# Editing a minibinder against a FAS1 domain

The target is a FAS1 domain-containing protein from Dehalococcoides.

Target sequence: MLDLIDTASANLNLSILCKAVTQVGLIVTLRGGPFTILAPDNDAFAKIPEGMLDYLMENESELKSVMLYHIIPGRYTAGELSKLYSINTALDKPVEIQISGKILAINTAHIVTKDIETANGLIHVIDKVLFPLK

Starting binder sequence: QEEYREGGMQYLRYRFPDSVADFRLFRKNGYAYVFVIFGLDYFDKKFPSEEEAYRFIREFIRERQ

Computed backbone of the complex, before any changes:
């Protein structure tokens, strides 16, 4: 079974996420774990204004904070997340969890593909990049 | 309010009684951008100048007090 990094790298729709994780030096961390990655796909990144995305890619400390905000320590299925109102991230700042019908939202992002199992954690694909408050 | 600069971006935070707004002001390609994080959502605005960007921030805050 592939780990988190190899699973994400095999998905062409997660290529921007993988580039960002590599650039900020989180590969070795994410081969440990277990972690749950809230993984924005490439369409989610396209919703970020080009100026802000370019800025993030040029400013690694900010990009790293954003990437850490997408990482939950531990292994959580979407079903397990749906029982919580919030959960802390590797940035030590929480995300909010909301259910509306069949839709599970993390802050304002919707999980579009849930429960991708890997050797060292889970991946949930989300449709919007999460930004932490400073 | 809190305000500081890091890496070519200016950060400004304003605390309302029941919420917080983060503003991130930066320049790119001759424009001033304000990236706003408010509640659980975010958006941006593009302005010809920093003065116009600060005017937007002041008005955003005033409208919500």
């Amino acid at each position: 079974m592939l780990d988190l990094i190899d699973t994400a790298s095999a998905n062409l729709n997660l290529s921007i996420l993988c580039k960002a994780v590599t650039q900020v030096g989180l590969i070795v961390t994410l081969r440990g774990g277990p972690f749950t990655i809230l993984a924005p796909d490439n369409d989610a990144f396209a919703k970020i204004p080009e100026g802000m995305l370019d800025y993030l890619m040029e400013n690694e400390s900010e990009l790293k904070s954003v990437m850490l905000y997408h990482i939950i320590p531990g292994r959580y299925t979407a079903g397990e997340l749906s029982k919580l109102y919030s959960i802390n991230t590797a940035l030590d700042k929480p995300v909010e969890i909301q259910i509306s019908g069949k839709i599970l939202a993390i802050n304002t992002a919707h999980i579009v593909t849930k429960d991708i199992e890997t050797a060292n954690g889970l991946i949930h694909v989300i449709d919007k990049v999460l930004f932490p408050l400073k | 309010q809190e305000e500081y600069r890091e890496g070519g971006m200016q950060y400004l935070r304003y605390r309302f009684p029941d919420s917080v707004a983060d503003f991130r002001l930066f320049r790119k390609n001759g424009y001033a951008y304000v990236f706003v994080i408010f509640g659980l959502d975010y958006f941006d605005k593009k302005f010809p100048s920093e003065e116009e960007a600060y005017r937007f921030i002041r008005e955003f805050i005033r409208e919500r007090q």

Every structure and every effect on binding described here comes from a computer prediction, and none has been measured.

## 1. What does R24N/F26Y/D44F do?

In the starting binder, Arg24 forms a salt bridge with target Glu62 and hydrogen-bonds to the backbone of target Pro132. Phe26 rests on target Gly51 and Met52, and Asp44 on target Pro49.

Predicted affinity is about the same, so the starting design remains the running best. Asn24 bonds to target Lys134, Tyr26 keeps only target Gly51, and Phe44 stays on target Pro49. The edits may each be tolerated, or their effects may cancel.

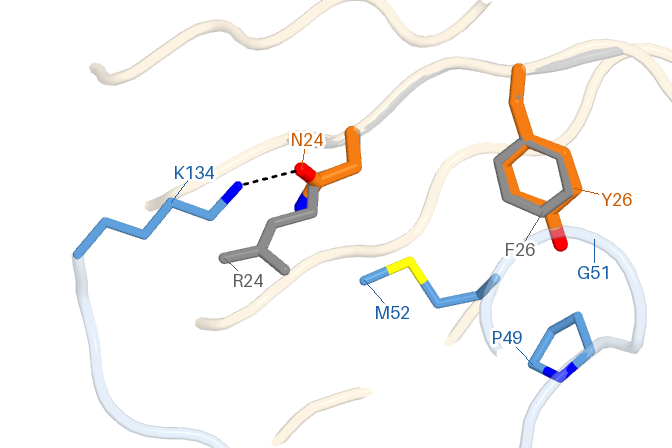
F26Y and R24N, with the old binder laid onto the new pose, old side chains in gray, new ones in orange, and target Pro49, Gly51, Met52 and Lys134 in blue. Dashes in these pictures mark polar contacts in a single prediction; only those that persist from model to model count as bonds in the text.

## 2. How does F26M/F35L fare?

The binder's Phe26 and Phe35 both lie against target Met52, with the first also meeting target Gly51 and the second target Phe131.

The variant ranks worse than the running best. It cannot be placed reliably on the target, so its contacts are unknown. This patch may prefer broad, rigid rings to aliphatic side chains.

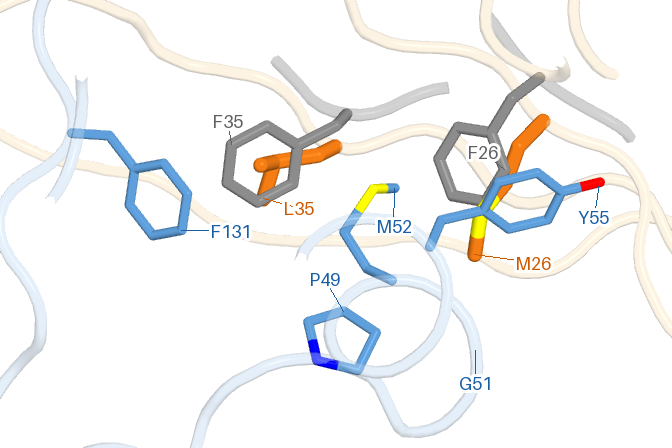
F26M and F35L beside target Pro49, Gly51, Met52, Tyr55 and Phe131.

## 3. What follows from G8I/R13H/D22L?

Binder Gly8 only grazes target Tyr55. Arg13 and Asp22 both hydrogen-bond to the backbone of target Lys134, while leaning on target Lys134 and Leu133, respectively.

This step is predicted to impair binding, and no dependable pose emerges. Disrupting the polar grip on the end of the target chain is a plausible cause, though isoleucine could also strain the binder's loop.

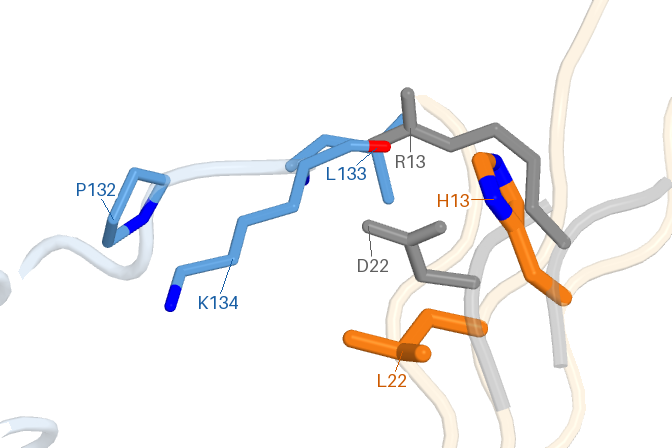
R13H and D22L near target Pro132, Leu133 and Lys134.

## 4. What happens with D44E?

Binder Asp44 sits against target Pro49. Glutamate keeps its charge and adds a methylene group.

The edit is predicted to stabilize the complex and joins the running best. Glu44 touches target Pro49 and Gly51 and hydrogen-bonds to the backbone of target Gly51 and Met52. These two lie in the first turn of a helix, where backbone NH groups typically lack partners, and the extra length probably lets the carboxylate reach them. Binder Tyr33 also gains contact with target Gly51, while Met9 leaves target Met52.

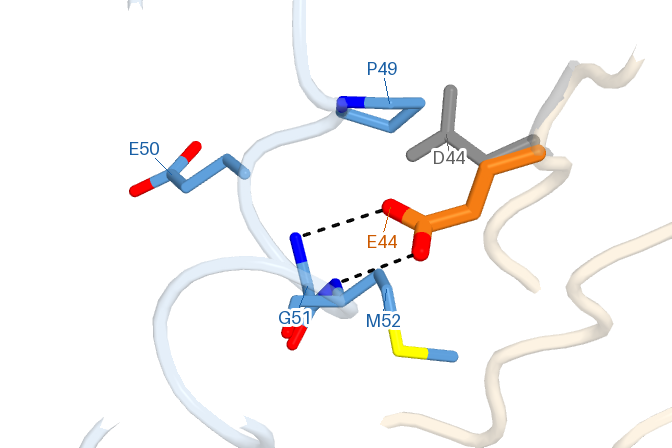
D44E with target Pro49, Glu50, Gly51 and Met52.

## 5. Where does Y4F/D22E lead?

Tyr4, on the binder's first strand, lies against target Lys134. Asp22, on the third, bonds to that lysine's backbone and touches target Leu133.

Predicted affinity is far higher, and both edits are carried forward. Phe4 stays on target Lys134, and Glu22 keeps the aspartate's contacts while also packing against the lysine. Binder Met9 regains target Met52. The longer acid may fit the target's tail more snugly, but this step cannot separate the two edits.

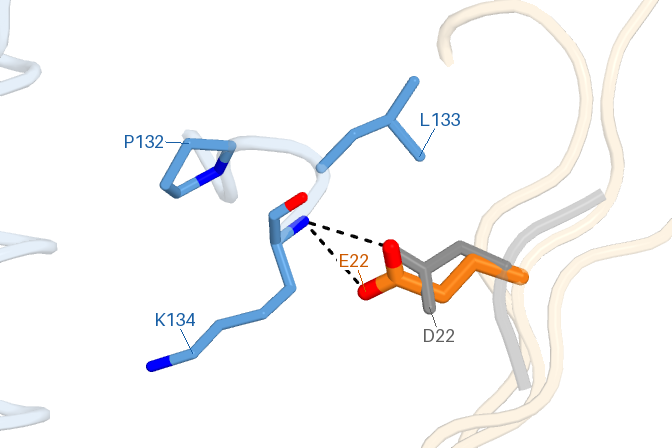
D22E beside target Pro132, Leu133 and Lys134.

## 6. What is the effect of R13G/E22A/I37K?

The binder's Arg13 and Glu22 hold the backbone of target Lys134, and both Glu22 and Ile37 contact target Leu133.

The result scores far below the running best and has no trustworthy pose. Glycine and alanine cannot supply the side-chain hydrogen bonds, and lysine brings a charge to a nonpolar contact. Any of these could contribute.

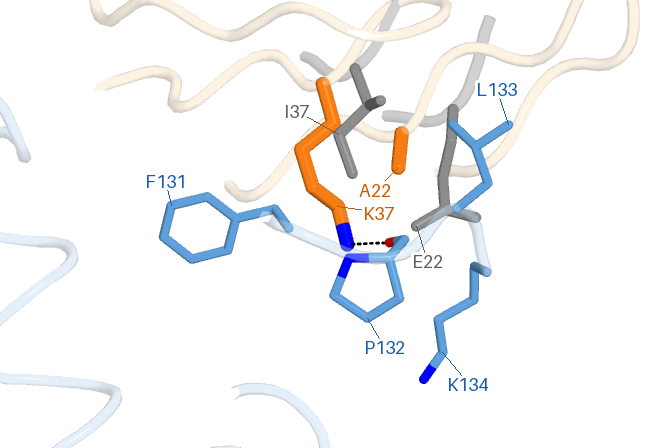
I37K and E22A with target Phe131, Pro132, Leu133 and Lys134.

## 7. How does G39K/S49T/Y54R compare?

Gly39 and Ser49 lie in binder loops and Tyr54 in the binder's helix. None has a lasting contact with the target.

The trio ranks better and becomes part of the running best. Lys39 just brushes target Thr108, and the other two still make no consistent contact, so the interface does not explain the gain.

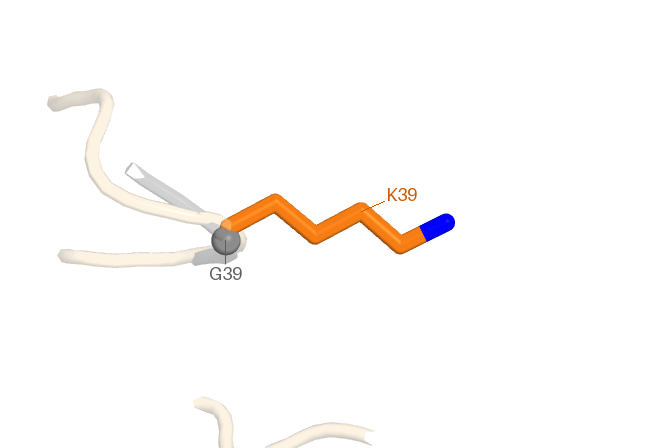
G39K, with no target residue near enough to be drawn.

## 8. What comes of G7V/R24F?

The backbone of binder Gly7, in a loop, hydrogen-bonds to target Tyr55. Arg24 bonds to the backbone of target Pro132.

The pair is predicted to destabilize the complex greatly. Both bonds vanish, Phe24 settles on target Met52 and Tyr55, and the binder shifts, with its Phe4 and Glu6 losing target Lys134. The new ring may pull the binder out of position, or valine may distort the loop.

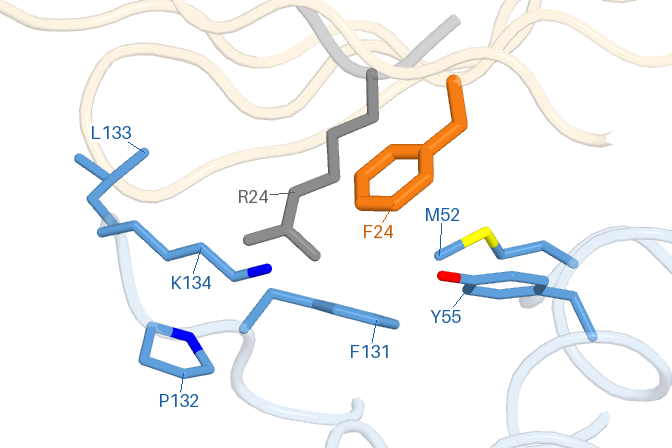
R24F among target Met52, Tyr55, Phe131, Pro132, Leu133 and Lys134.

## 9. What does G7A change?

This edit adds a methyl group to binder Gly7, whose backbone bonds to target Tyr55.

The variant ranks level with the running best and is not kept. Ala7 preserves the hydrogen bond, which suggests that the loop has room for a small side chain.

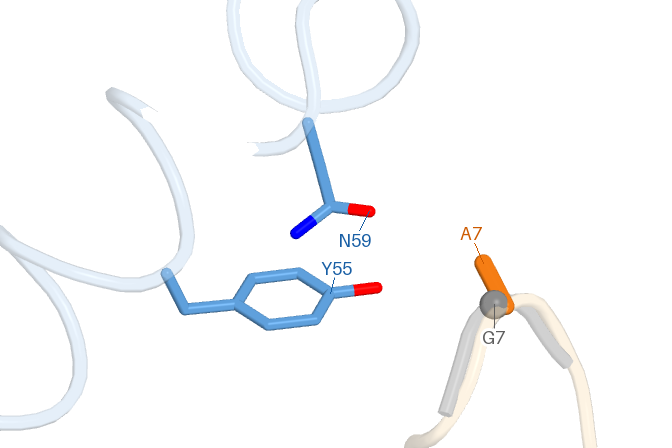
G7A near target Tyr55 and Asn59.

## 10. How does Y11F/E44L turn out?

Binder Tyr11 rests on target Lys134. Glu44 touches target Pro49 and Gly51 and bonds to the backbone at the start of the target helix.

Predicted affinity is much lower. Phe11 and Leu44 keep the packing contacts, but leucine cannot make the hydrogen bonds, and binder Phe26 and Tyr33 lose target Gly51. Releasing the helix probably matters, though the missing hydroxyl at position 11 may too.

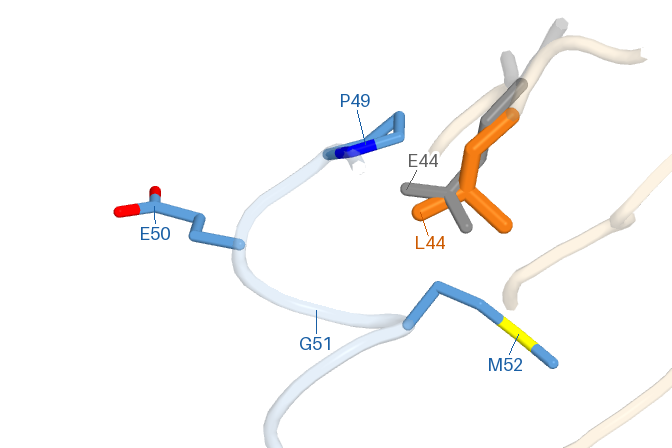
E44L beside target Pro49, Glu50, Gly51 and Met52.

## 11. What happens with V20I?

Val20, on the binder's third strand, has no regular partner on the target.

Predicted binding is essentially unchanged, and valine stays. Ile20 only skims target Leu133, probably too lightly to matter.

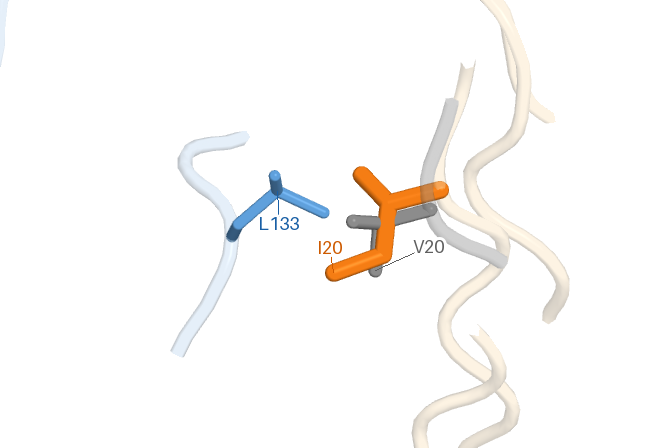
V20I with target Leu133.

## 12. What does Y33L do?

The ring of Tyr33, on the binder's fourth strand, lies against target Gly51.

The edit scores about even with the running best, which keeps its tyrosine. Leu33 hardly reaches target Gly51, and binder Lys28 loses its salt bridge to target Glu58. Neither contact seems decisive.

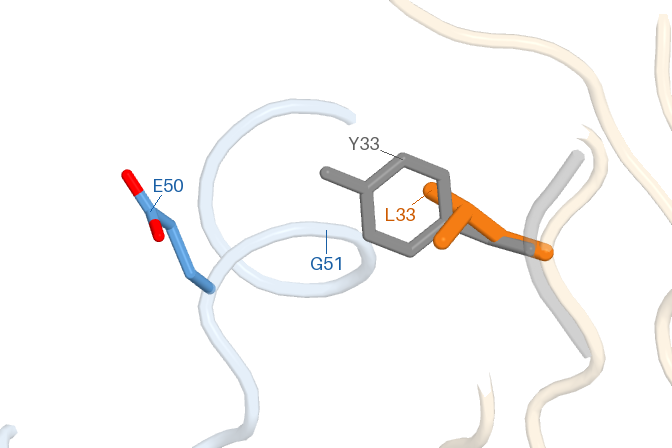
Y33L near target Glu50 and Gly51.

## 13. How does E44M fare?

Binder Glu44 packs against target Pro49 and Gly51 and bonds to the backbone of target Gly51 and Met52. Methionine has similar reach without the carboxylate.

The swap is predicted to impair binding. Met44 touches all three residues but makes neither hydrogen bond, and a new bond from binder Tyr11 to target Glu62 does not make up the difference. Together with step 4, this suggests that the position rewards length and a polar tip combined.

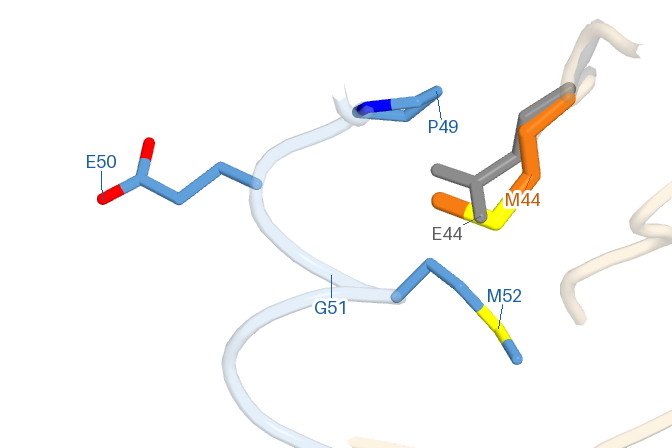
E44M with target Pro49, Glu50, Gly51 and Met52.

## 14. What follows from F4Y/F35M/D41Q?

Binder Phe4 touches target Lys134, and Phe35 spans target Pro49, Met52 and Phe131. Asp41 sits on target Thr108 and forms a salt bridge with target Lys128.

This combination ranks far worse. Tyr4 keeps its contact, Met35 no longer reaches target Pro49, and Gln41 trades the salt bridge for a hydrogen bond. Thinner packing and the lost charge pair are likely costs, and undoing part of step 5 may add to them.

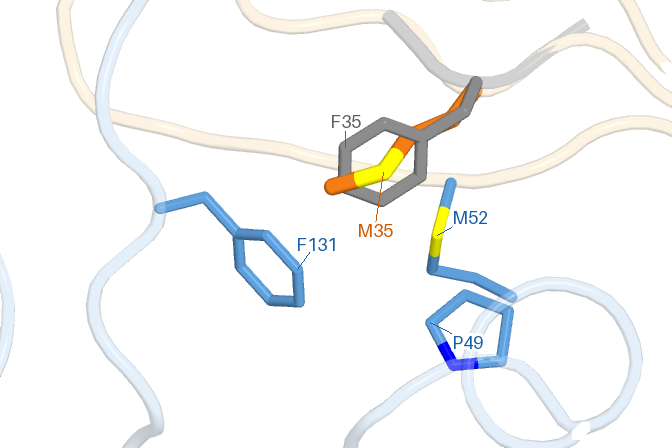
F35M beside target Pro49, Met52 and Phe131.

## 15. Where does E6R/E22W lead?

Both binder glutamates engage target Lys134, Glu6 through a salt bridge and Glu22 through packing and a bond to its backbone. Glu22 also meets target Leu133.

The edits are predicted to destabilize the complex severely, leaving the binder's placement uncertain. Arginine may repel the lysine, while tryptophan may be too bulky and cannot accept hydrogen bonds as a carboxylate does.

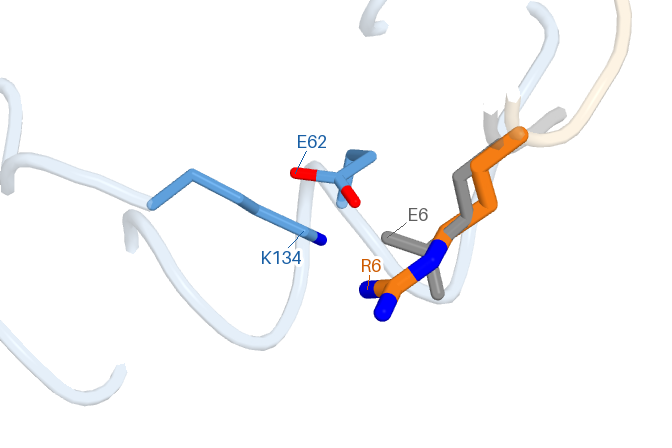
E6R near target Glu62 and Lys134, with the variant laid onto the earlier design's pose.

## 16. What is the effect of Y11W/F26L/Y33T?

On the binder's sheet, Tyr11 meets target Lys134, Phe26 covers target Gly51 and Met52, and Tyr33 also touches target Gly51.

The variant scores far below the running best. Trp11 scarcely contacts the lysine, Leu26 loses target Met52, and Thr33 has no stable partner. Binder Lys28 also lets go of target Asp54 and Glu58. Several small losses of fit probably add up.

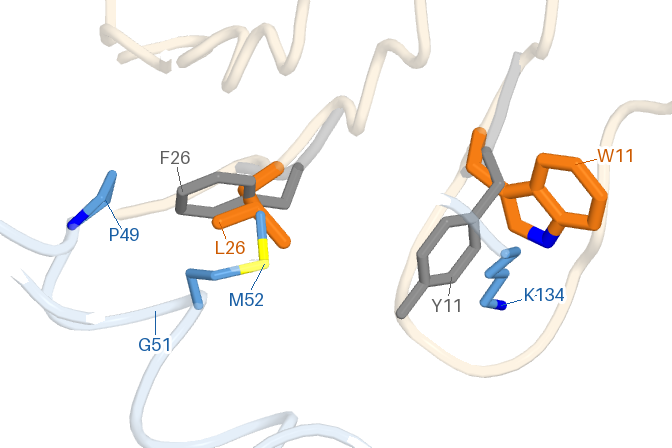
F26L and Y11W with target Pro49, Gly51, Met52 and Lys134, the old binder superimposed on the new pose.

## 17. What does L40P change?

Leu40, in a binder loop, lays its side chain on target Glu96 and Asn107 while its backbone hydrogen-bonds to target Thr108.

Predicted affinity is far lower. Pro40 keeps the backbone bond but packs against target Thr108 in place of leucine's partners. Next door, binder Asp41 and Tyr42 lose packing with target Thr108 and Val129, respectively. Proline's short, rigid ring probably reshapes this edge, and a new salt bridge from binder Lys39 to target Glu96 does not compensate.

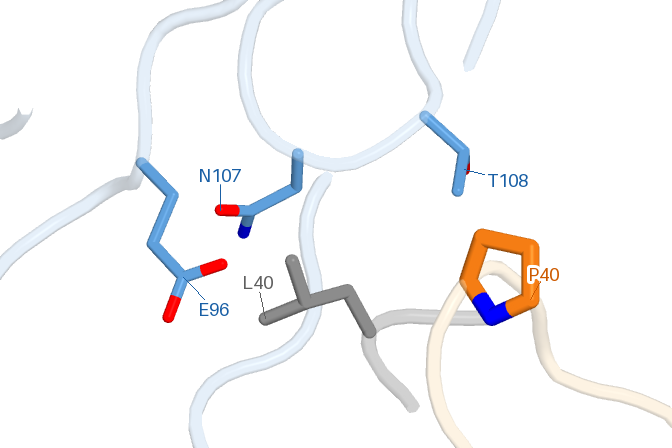
L40P beside target Glu96, Asn107 and Thr108.

## 18. How does I37Y/L40S/D41H compare?

Binder Ile37 touches target Leu133, Leu40 reaches target Glu96 and Asn107, and Asp41 pairs with target Lys128.

The step is predicted to impair binding sharply. Tyr37 adds a bond to the backbone of target Phe131, but His41 loses the salt bridge and Ser40, like proline, contacts only target Thr108. That parallel suggests leucine's reach matters, although the blame here may be shared.

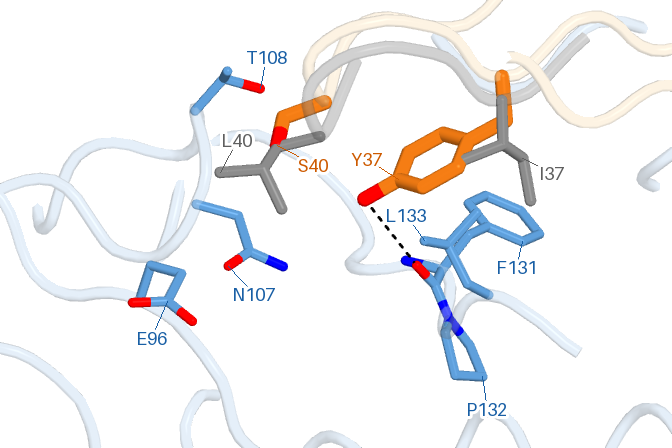
L40S and I37Y with target Glu96, Asn107, Thr108, Phe131, Pro132 and Leu133.

## 19. What comes of R24E/I37L?

Binder Arg24 hydrogen-bonds to the backbone of target Pro132, and Ile37 rests on target Leu133.

The pair ranks much worse and yields no reliable pose. Glutamate cannot donate a hydrogen bond to a backbone carbonyl and may be repelled by target Glu62. The charge reversal seems the likelier cause, but I37L is not tested alone.

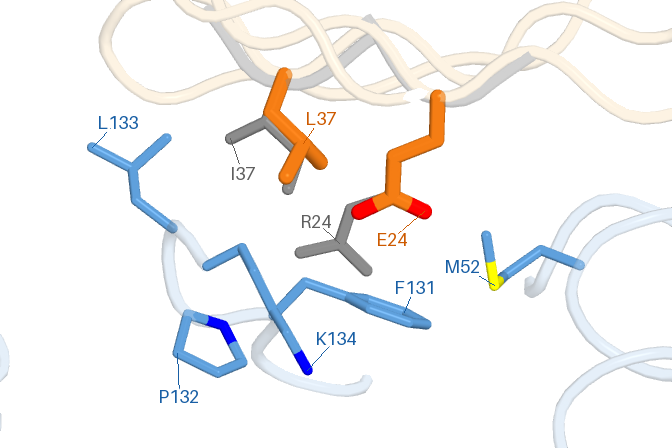
R24E and I37L near target Met52, Phe131, Pro132, Leu133 and Lys134, with the variant superimposed on the earlier design's pose.

## The resulting design

The overall best is the design from step 7, which carries Y4F/D22E/G39K/D44E/S49T/Y54R. It ranks far better than the start, and its interface is predicted with confidence.

Final binder sequence: QEEFREGGMQYLRYRFPDSVAEFRLFRKNGYAYVFVIFKLDYFEKKFPTEEEARRFIREFIRERQ

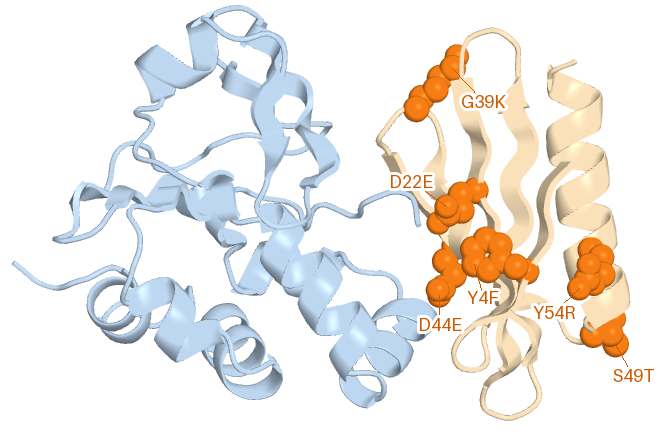
The whole final complex, with the target in pale blue, the binder in pale orange and the side chains that differ from the start as orange spheres.

## What this target wants from a binder

At the start of the target helix, the predictions favor a glutamate at binder position 44, long enough to bond to the backbone of target Gly51 and Met52. Single edits show that both aspartate and methionine rank below it. Nearby, aromatic rings at binder positions 26 and 35 appear to suit the patch formed by target Pro49, Gly51, Met52 and Phe131.

At the target's tail, from Pro132 to Lys134, the favored arrangement combines packing from binder Phe4, Tyr11 and Ile37 with acids at positions 6 and 22 and hydrogen-bonding side chains at 13 and 24. This evidence comes from combined edits, so it supports the group more firmly than any one member.

Along the binder's edge, the predictions favor Leu40 reaching target Glu96 and Asn107, and probably an acid at 41 facing target Lys128. Binder Tyr42 and Met9 also sit in the interface but are never edited. Alanine at 7, isoleucine at 20 and leucine at 33 make little predicted difference.

The changes to avoid in the binder are proline, and perhaps other short side chains, at 40, nonpolar replacements for the acids at 22 and 44, loss of the rings at 26 and 35, and charge reversals facing the target's tail.